Side-chain swaps in a minibinder against a jacalin-type lectin

The target is a jacalin-type lectin domain-containing protein from Lepista nuda: MSLLPALITSKAVGNVTALNNWDDNVQVGLWPARENIQQILSVTLWVGANQINGIQTRYMMTNNSPQDSPVRGQQNGTQHVITAGANQFFVGIYGSRDNDPDTPTLRRLGFLLYDQNKGDVTPSGTFPPGPGTNTVGFTSLGLIVAFSGTTSATNNLDTLSVYKFQAGQEAVGVFNN

The starting binder has 63 residues: MEEERDPSYLERQERFKKVDLSFAKKLRSGNLPGLNPDSLADGGISREEYLEFLREFLRELDR

Computed backbone of the complex, before any changes:
């Protein structure tokens, strides 16, 4: 019998700031007193032409009651909802950020959904859609339990990190060369 | 440590571990339809970047 694997956080993607932190595992899951998030049910994004304005996540809790996170950022722009179907699990994020080491602003964000029964992955697509210019791609793979991140001074989504189990090993984001 | 041995916590951990291992096994085998450079290209991820991420992930799984 082994000890349980630790829940770890991925390296943040996007323009890292220390001041406007949010953390769904702490604030919705009530860690460290308890970790009571069962899984992610859906993610809602609000996007502008070239940035992500806000994110909100619906979690299923271990008491079988769904709970929405607060909106992180702003509820303006185009809305996109990514919902896990039956037997689907969020197993990754992907997208791009500015190729600028001082201000690597998050520009495109999408999610990977794994169907355990079918054994396939369905990428959500990235939002906002369309080509970026002078960007660097990122991917973080692993079964996601919860999100954390920051918002910018203009209250847009600035950075994103994922909580995942260590058994799948944290995948490091591209922007850290 | 800060984590406790709550039975519901243990059950959640075991369920997620099985899903995570299932995903990792399929990724390692190459039998994971839908996850490839072409399916992720709309995010601006190049084929070279994708292959680097995949190699990095697989190395971590082989520990």
């Amino acid at each position: 019998m082994s000890l349980l694997p630790a829940l770890i956080t991925s390296k943040a993607v996007g323009n890292v700031t220390a001041l406007n932190n949010w953390d769904d595992n702490v604030q919705v899951g009530l860690w460290p007193a308890r970790e009571n998030i069962q899984q992610i049910l859906s993610v809602t994004l609000w996007v502008g032409a070239n940035q992500i304005n806000g994110i909100q996540t619906r979690y299923m809790m271990t008491n079988n009651s769904p709970q929405d996170s607060p909106v992180r950022g702003q509820q303006n722009g185009t809305q996109h909802v990514i919902t896990a179907g039956a037997n689907q699990f969020f197993v990754g994020i992907y997208g791009s950020r500015d190729n600028d080491p001082d201000t690597p602003t998050l520009r495109r964000l999408g999610f990977l959904l794994y169907d355990q029964n079918k054994g396939d992955v369905t990428p959500s697509g990235t939002f906002p859609p369309g080509p970026g210019t002078n960007t660097v791609g990122f991917t973080s793979l692993g079964l996601i339990v919860a999100f954390s991140g920051t918002t910018s001074a203009t209250n847009n989504l600035d950075t994103l990190s994922v909580y995942k189990f260590q058994a799948g090993q944290e995948a490091v984001g591209v922007f850290n060369n | 440590m800060e984590e406790e041995r709550d039975p519901s916590y243990l059950e959640r951990q075991e369920r997620f571990k099985k899903v995570d291992l299932s995903f990792a096994k399929k990724l390692r085998s190459g039998n994971l339809p839908g996850l490839n450079p072409d399916s992720l290209a709309d995010g601006g991820i190049s084929r070279e970047e994708y292959l680097e991420f995949l190699r990095e992930f697989l190395r971590e799984l082989d520990r």

The site combines strands carrying the target's F89, V91, Y94, L112, Y114 and V121 with loops carrying its E35, L141, L143 and F165. The binder meets it with three helices and their connecting loops. Every structure and every effect on binding here is computed, not measured. Each mutant is built on, and compared with, the incumbent, the best design up to that point.

1. Problem: What happens with L to M at position 27 and G to K at position 44? Solution: The mutant ranks far worse, and the model cannot place it reliably. The binder's L27, in helix 1, only grazes the target's L141, and its loop residue G44 grazes the target's G137. Lysine may crowd the loop or restrict its backbone, but neither swap is tested alone.

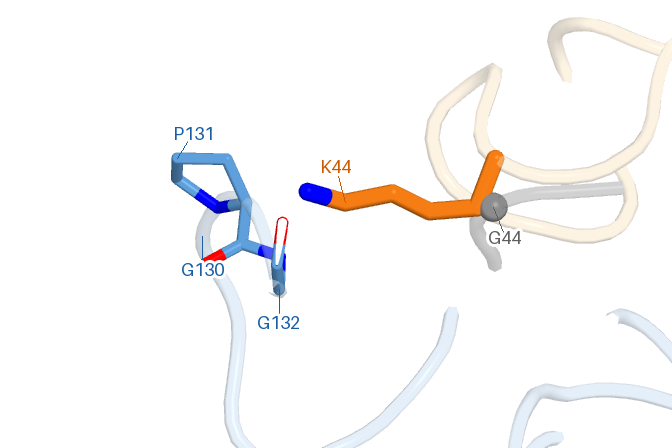
G to K at position 44, overlaid on the earlier pose near the target's G130, P131 and G132, with the old side chain gray, the new one orange and target residues blue. The close-ups each come from a single predicted structure, whose polar contacts are dashed; a bond that most other predictions lack is treated as absent in the text.

2. Problem: How does the binder take E to D at position 2 with L to Y at position 35? Solution: Predicted affinity falls sharply, and no dependable binding mode emerges. Both are loop positions. The binder's E2 has no lasting contact, whereas its L35 rests against the target's L112 and V121. That makes the bulky tyrosine the likelier cause, though the pairing leaves it unproven.

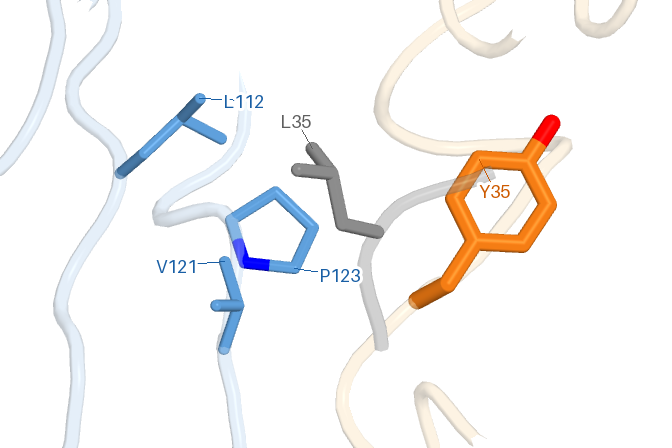
L to Y at position 35, beside the target's L112, V121 and P123.

3. Problem: What about L to K at position 35 alone? Solution: The swap is predicted to be strongly deleterious, again leaving the placement uncertain. The target's L112 and V121 offer a greasy surface that suits leucine and presumably cannot compensate for burying lysine's charge.

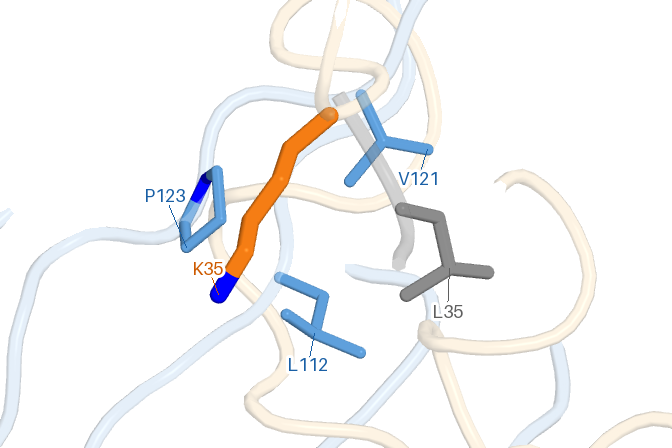
L to K at position 35, overlaid on the earlier pose with the target's L112, V121 and P123.

4. Problem: What does G to L at position 43 do? Solution: It ranks worse. In helix 2, the binder's G43 makes a backbone hydrogen bond to the target's S96. Leucine gives that up and leans on the target's Y94 and P123, while the binder moves and its L40 loses those same partners. The new side chain seems to displace existing packing.

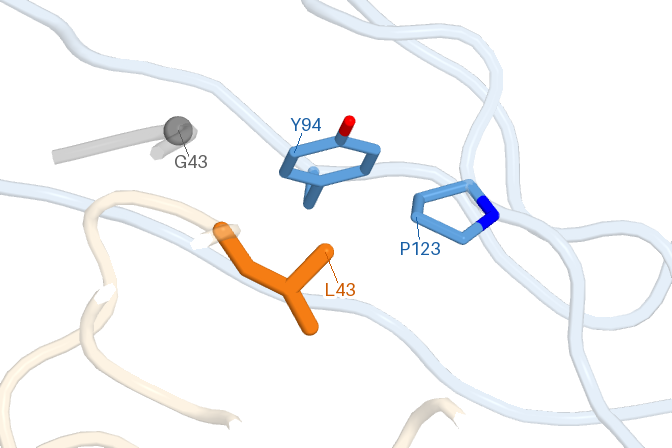
G to L at position 43 near the target's Y94 and P123, with the old binder overlaid on the new pose.

5. Problem: How does L to M at position 54 fare? Solution: Predicted affinity rises greatly, and this mutant becomes the incumbent. The binder's L54, in helix 3, has no regular partner, but methionine reaches the target's L141. Its longer, flexible chain probably bridges a gap that branched leucine cannot. The binder's E60 also gains a backbone hydrogen bond to the target's Q169, while its L40 leaves the target's P123.

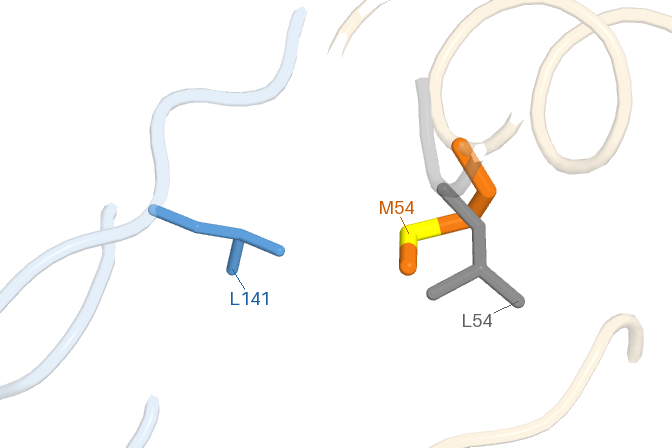
L to M at position 54, with the target's L141.

6. Problem: What follows from G to R at position 34 plus L to F at position 35? Solution: The mutant scores far below the incumbent, with no trustworthy arrangement of the complex. In this binder loop, G34 skims the target's V121 and P123, and L35 sits against V121. Phenylalanine is hydrophobic, so shape may matter as well as greasiness, although replacing the flexible glycine could equally be responsible.

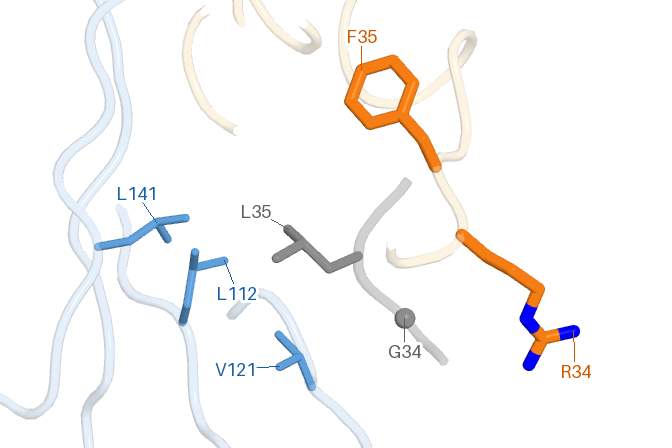
G to R at position 34 and L to F at position 35, overlaid on the earlier pose with the target's L112, V121 and L141.

7. Problem: What is the effect of P to A at position 33? Solution: It is far inferior by the score, and the docking becomes unreliable. The binder's P33 lies against the target's D120 and shares a backbone hydrogen bond with the target's V121. Alanine could make that bond too, so proline's ring probably matters by holding the loop in the right shape.

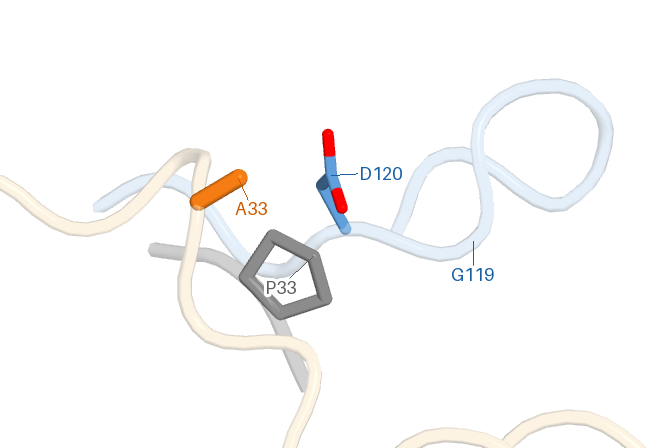
P to A at position 33, near the target's G119 and D120.

8. Problem: Where does L to I at position 61 land? Solution: It scores above the incumbent and replaces it, joining M54. At this end of helix 3, both side chains touch the target's A167. Isoleucine branches closer to the backbone and may fit differently, but the contacts do not explain the gain.

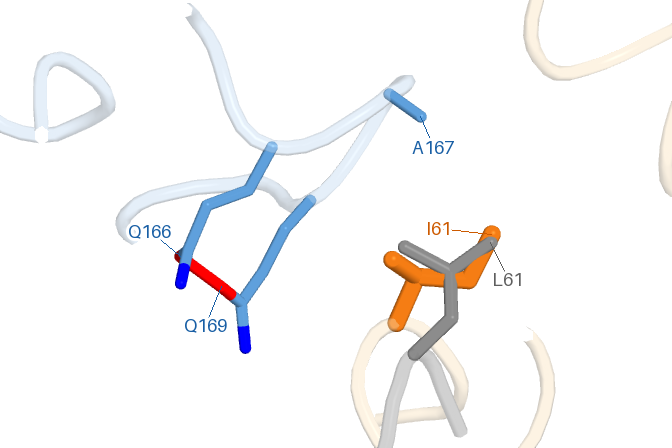
L to I at position 61, by the target's Q166, A167 and Q169.

9. Problem: What comes of F to A at position 53 with F to I at position 57? Solution: The pair is predicted to be neutral and is not kept. Both smaller helix 3 residues retain their target partners, T139 for position 53 and L141 and A167 for position 57, so the rings appear dispensable together. Elsewhere, the binder's Y9 and R12 trade some contact with the target's E35 for its T62.

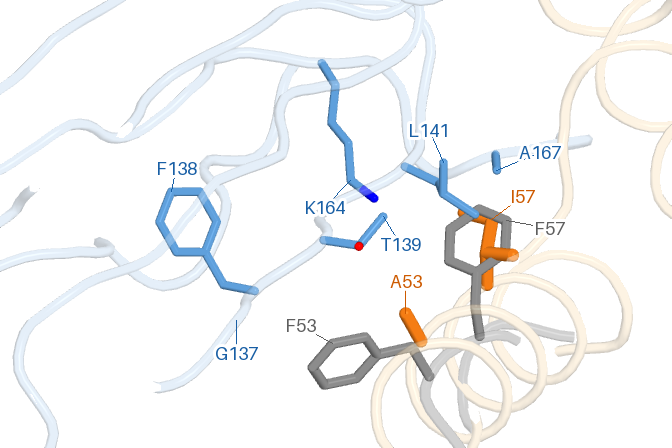
F to A at position 53 and F to I at position 57, with target residues including T139, L141 and A167.

10. Problem: How does the design respond to R to M at position 12? Solution: Predicted affinity falls. From helix 1, the binder's R12 forms a salt bridge with the target's E35 and hydrogen bonds to the backbone of E35 and I37. Methionine can do neither and simply rests on the target's Q38. New contacts nearby, including a hydrogen bond from the binder's R15 to the target's Q39, apparently fail to compensate.

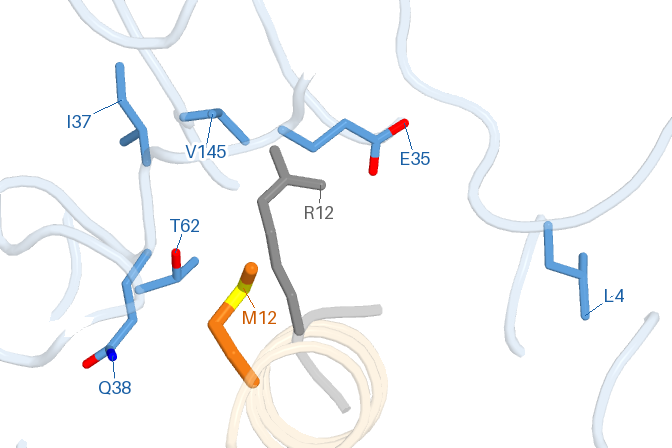
R to M at position 12, among target residues including E35, I37, Q38 and T62.

11. Problem: And E to D at position 49? Solution: The ranking is essentially unchanged, so the incumbent stays. The binder's E49, in helix 3, only brushes the target's V136 and G137. The shorter aspartate keeps the charge and loses that touch, which seems to be worth little.

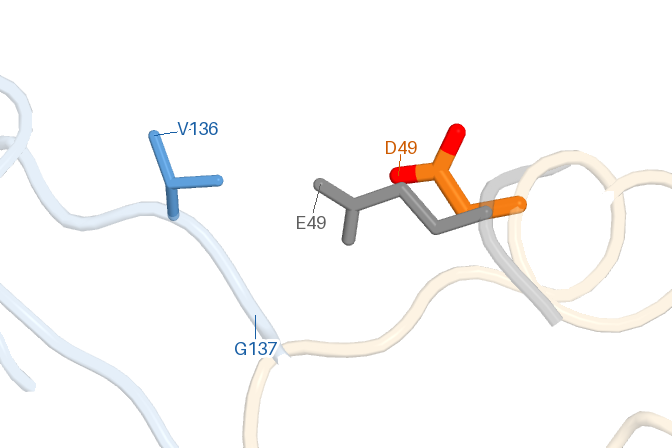
E to D at position 49, near the target's V136 and G137.

12. Problem: What do E to K at position 4 and G to R at position 44 do together? Solution: The mutant ranks worse. Both sit in binder loops. Position 4 loses a faint contact with the target's A33, while R44 reaches the target's P131, where glycine had no stable partner. Both mutants with a long, positive residue at 44 have lost ground, but each carries another swap, so the cause remains open.

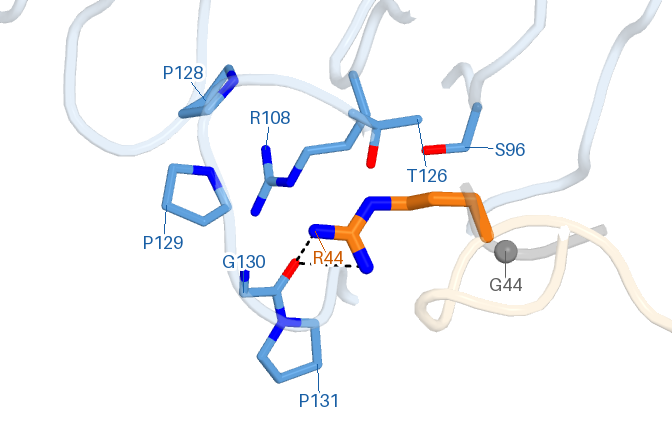
G to R at position 44, with target residues including R108, T126 and P131.

13. Problem: How does R to Y at position 15 compare? Solution: It is inferior by the score. The binder's R15, in helix 1, is marginally in contact with the target's Q38, whereas tyrosine meets the target's F89 and hydrogen bonds to its Q116. However, the binder's D20 and S22 lose hydrogen bonds involving the target's G168 and Y114, and R12 loosens against the target's E35. Despite other new contacts, accommodating the ring may cost more than it returns.

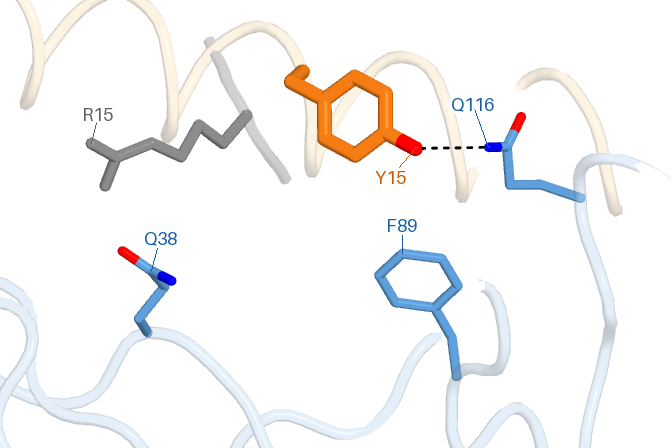
R to Y at position 15, with the target's Q38, F89 and Q116.

14. Problem: What results from D to M at position 20? Solution: Predicted affinity drops steeply, and the model finds no convincing placement. The binder's D20, in helix 1, lies against the target's F165 and A167 and hydrogen bonds to the backbone of A167 and G168. A short carboxylate suits exposed backbone amides, and methionine probably leaves them unsatisfied.

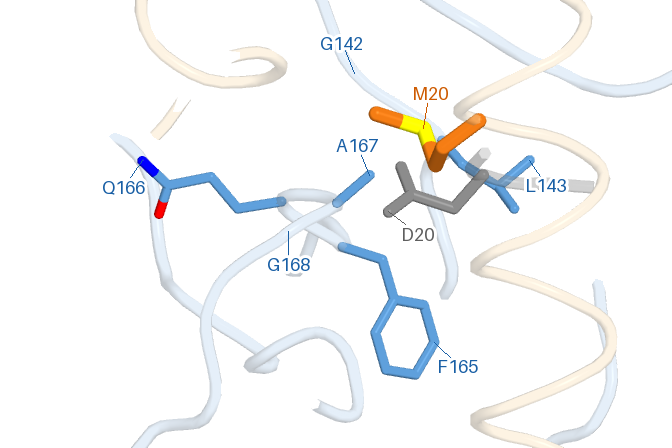
D to M at position 20, with target residues including F165, A167 and G168.

15. Problem: What does R to Q at position 5 bring? Solution: The mutant scores level with the incumbent and is not adopted. The binder's R5, in the opening loop, just grazes the target's L4, and glutamine makes no persistent contact. Charge seems unimportant at this peripheral spot.

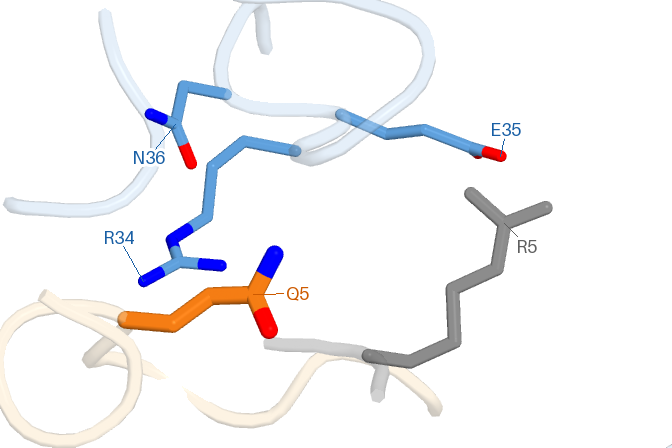
R to Q at position 5 near the target's R34, E35 and N36, with the old binder overlaid on the new pose.

16. Problem: How do Y to F at position 9 and F to L at position 53 fare? Solution: They rank far worse. In helix 1, the binder's Y9 lies against the target's E35, but without the hydroxyl the ring only skims the target's R34 and E35. L53 keeps its contact with the target's T139. Since an earlier mutant tolerates losing the ring at 53, suspicion leans toward position 9, without proof.

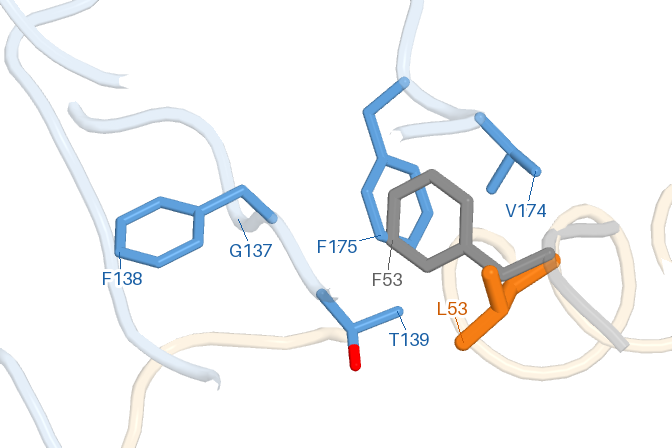
F to L at position 53, with target residues including G137, F138 and T139.

17. Problem: What about E to L at position 4 with F to A at position 53? Solution: The pair is predicted to be beneficial and joins M54 and I61 in the incumbent. The binder's L4 only brushes the target's L3, while A53 touches the target's L141 as well as T139. The binder resettles, bringing its Q13 and K17 onto the target's F165 and its F16 onto the target's L7, while Y9 and D20 lose some contacts. A smaller residue may let helix 3 sit closer, but A53 was earlier part of a neutral pair, and neither swap can claim the gain alone.

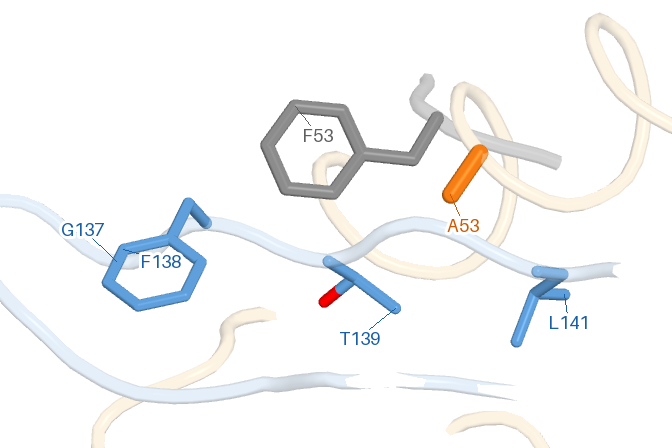
F to A at position 53, with the target's G137, F138, T139 and L141.

18. Problem: What happens with F to L at position 16 and Y to F at position 50? Solution: The mutant scores far below the incumbent. From helix 1, the binder's F16 fills a hydrophobic patch formed by the target's L7, L143, V145 and F165, and leucine keeps only L143 and F165. In helix 3, F50 sits more firmly on the target's L141 than tyrosine does. Underfilling the patch is a plausible cause, though the swaps are not separated.

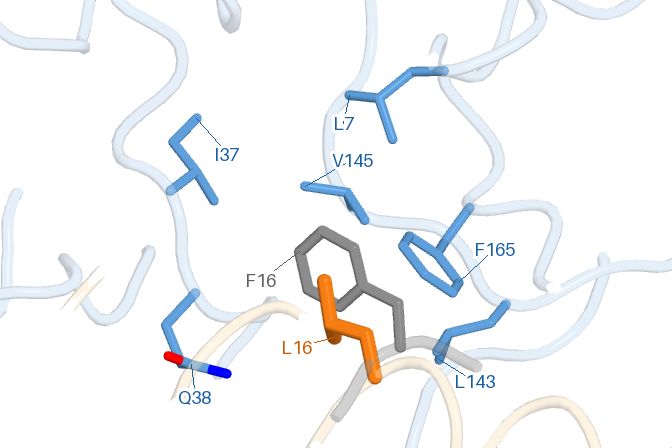
F to L at position 16, with target residues including L7, L143, V145 and F165.

The best design overall is mutant 17, which carries L4, A53, M54 and I61. It ranks far better than the start and has a confidently predicted interface.

Its sequence is: MEELRDPSYLERQERFKKVDLSFAKKLRSGNLPGLNPDSLADGGISREEYLEAMREFLREIDR

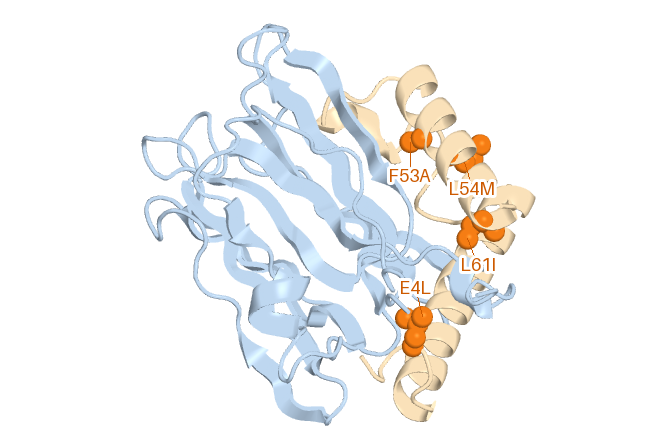
The final complex, with the target pale blue, the binder pale orange and side chains that differ from the start as orange spheres.

So what does this target want? Along helix 1, the predictions favor arginine at binder position 12 for the target's E35, and aspartate at 20 to bond with the target's loop backbone, at L143 in the final model. They also favor, less conclusively, tyrosine at 9 and phenylalanine at 16, the latter covering the target's L143, V145 and F165. In the following loop, they favor proline at 33 and leucine at 35 against the target's D120, V121 and L112.

On helix 3, methionine at 54 gives the largest predicted gain, isoleucine is preferred to leucine at 61, and alanine suffices at 53. Positions 5 and 49 tolerate the swaps tried. The predictions argue against charge, and probably rings, at 35, against methionine at 12 or 20, and against adding bulk at 43 or a ring at 15, where new contacts come at the expense of existing ones.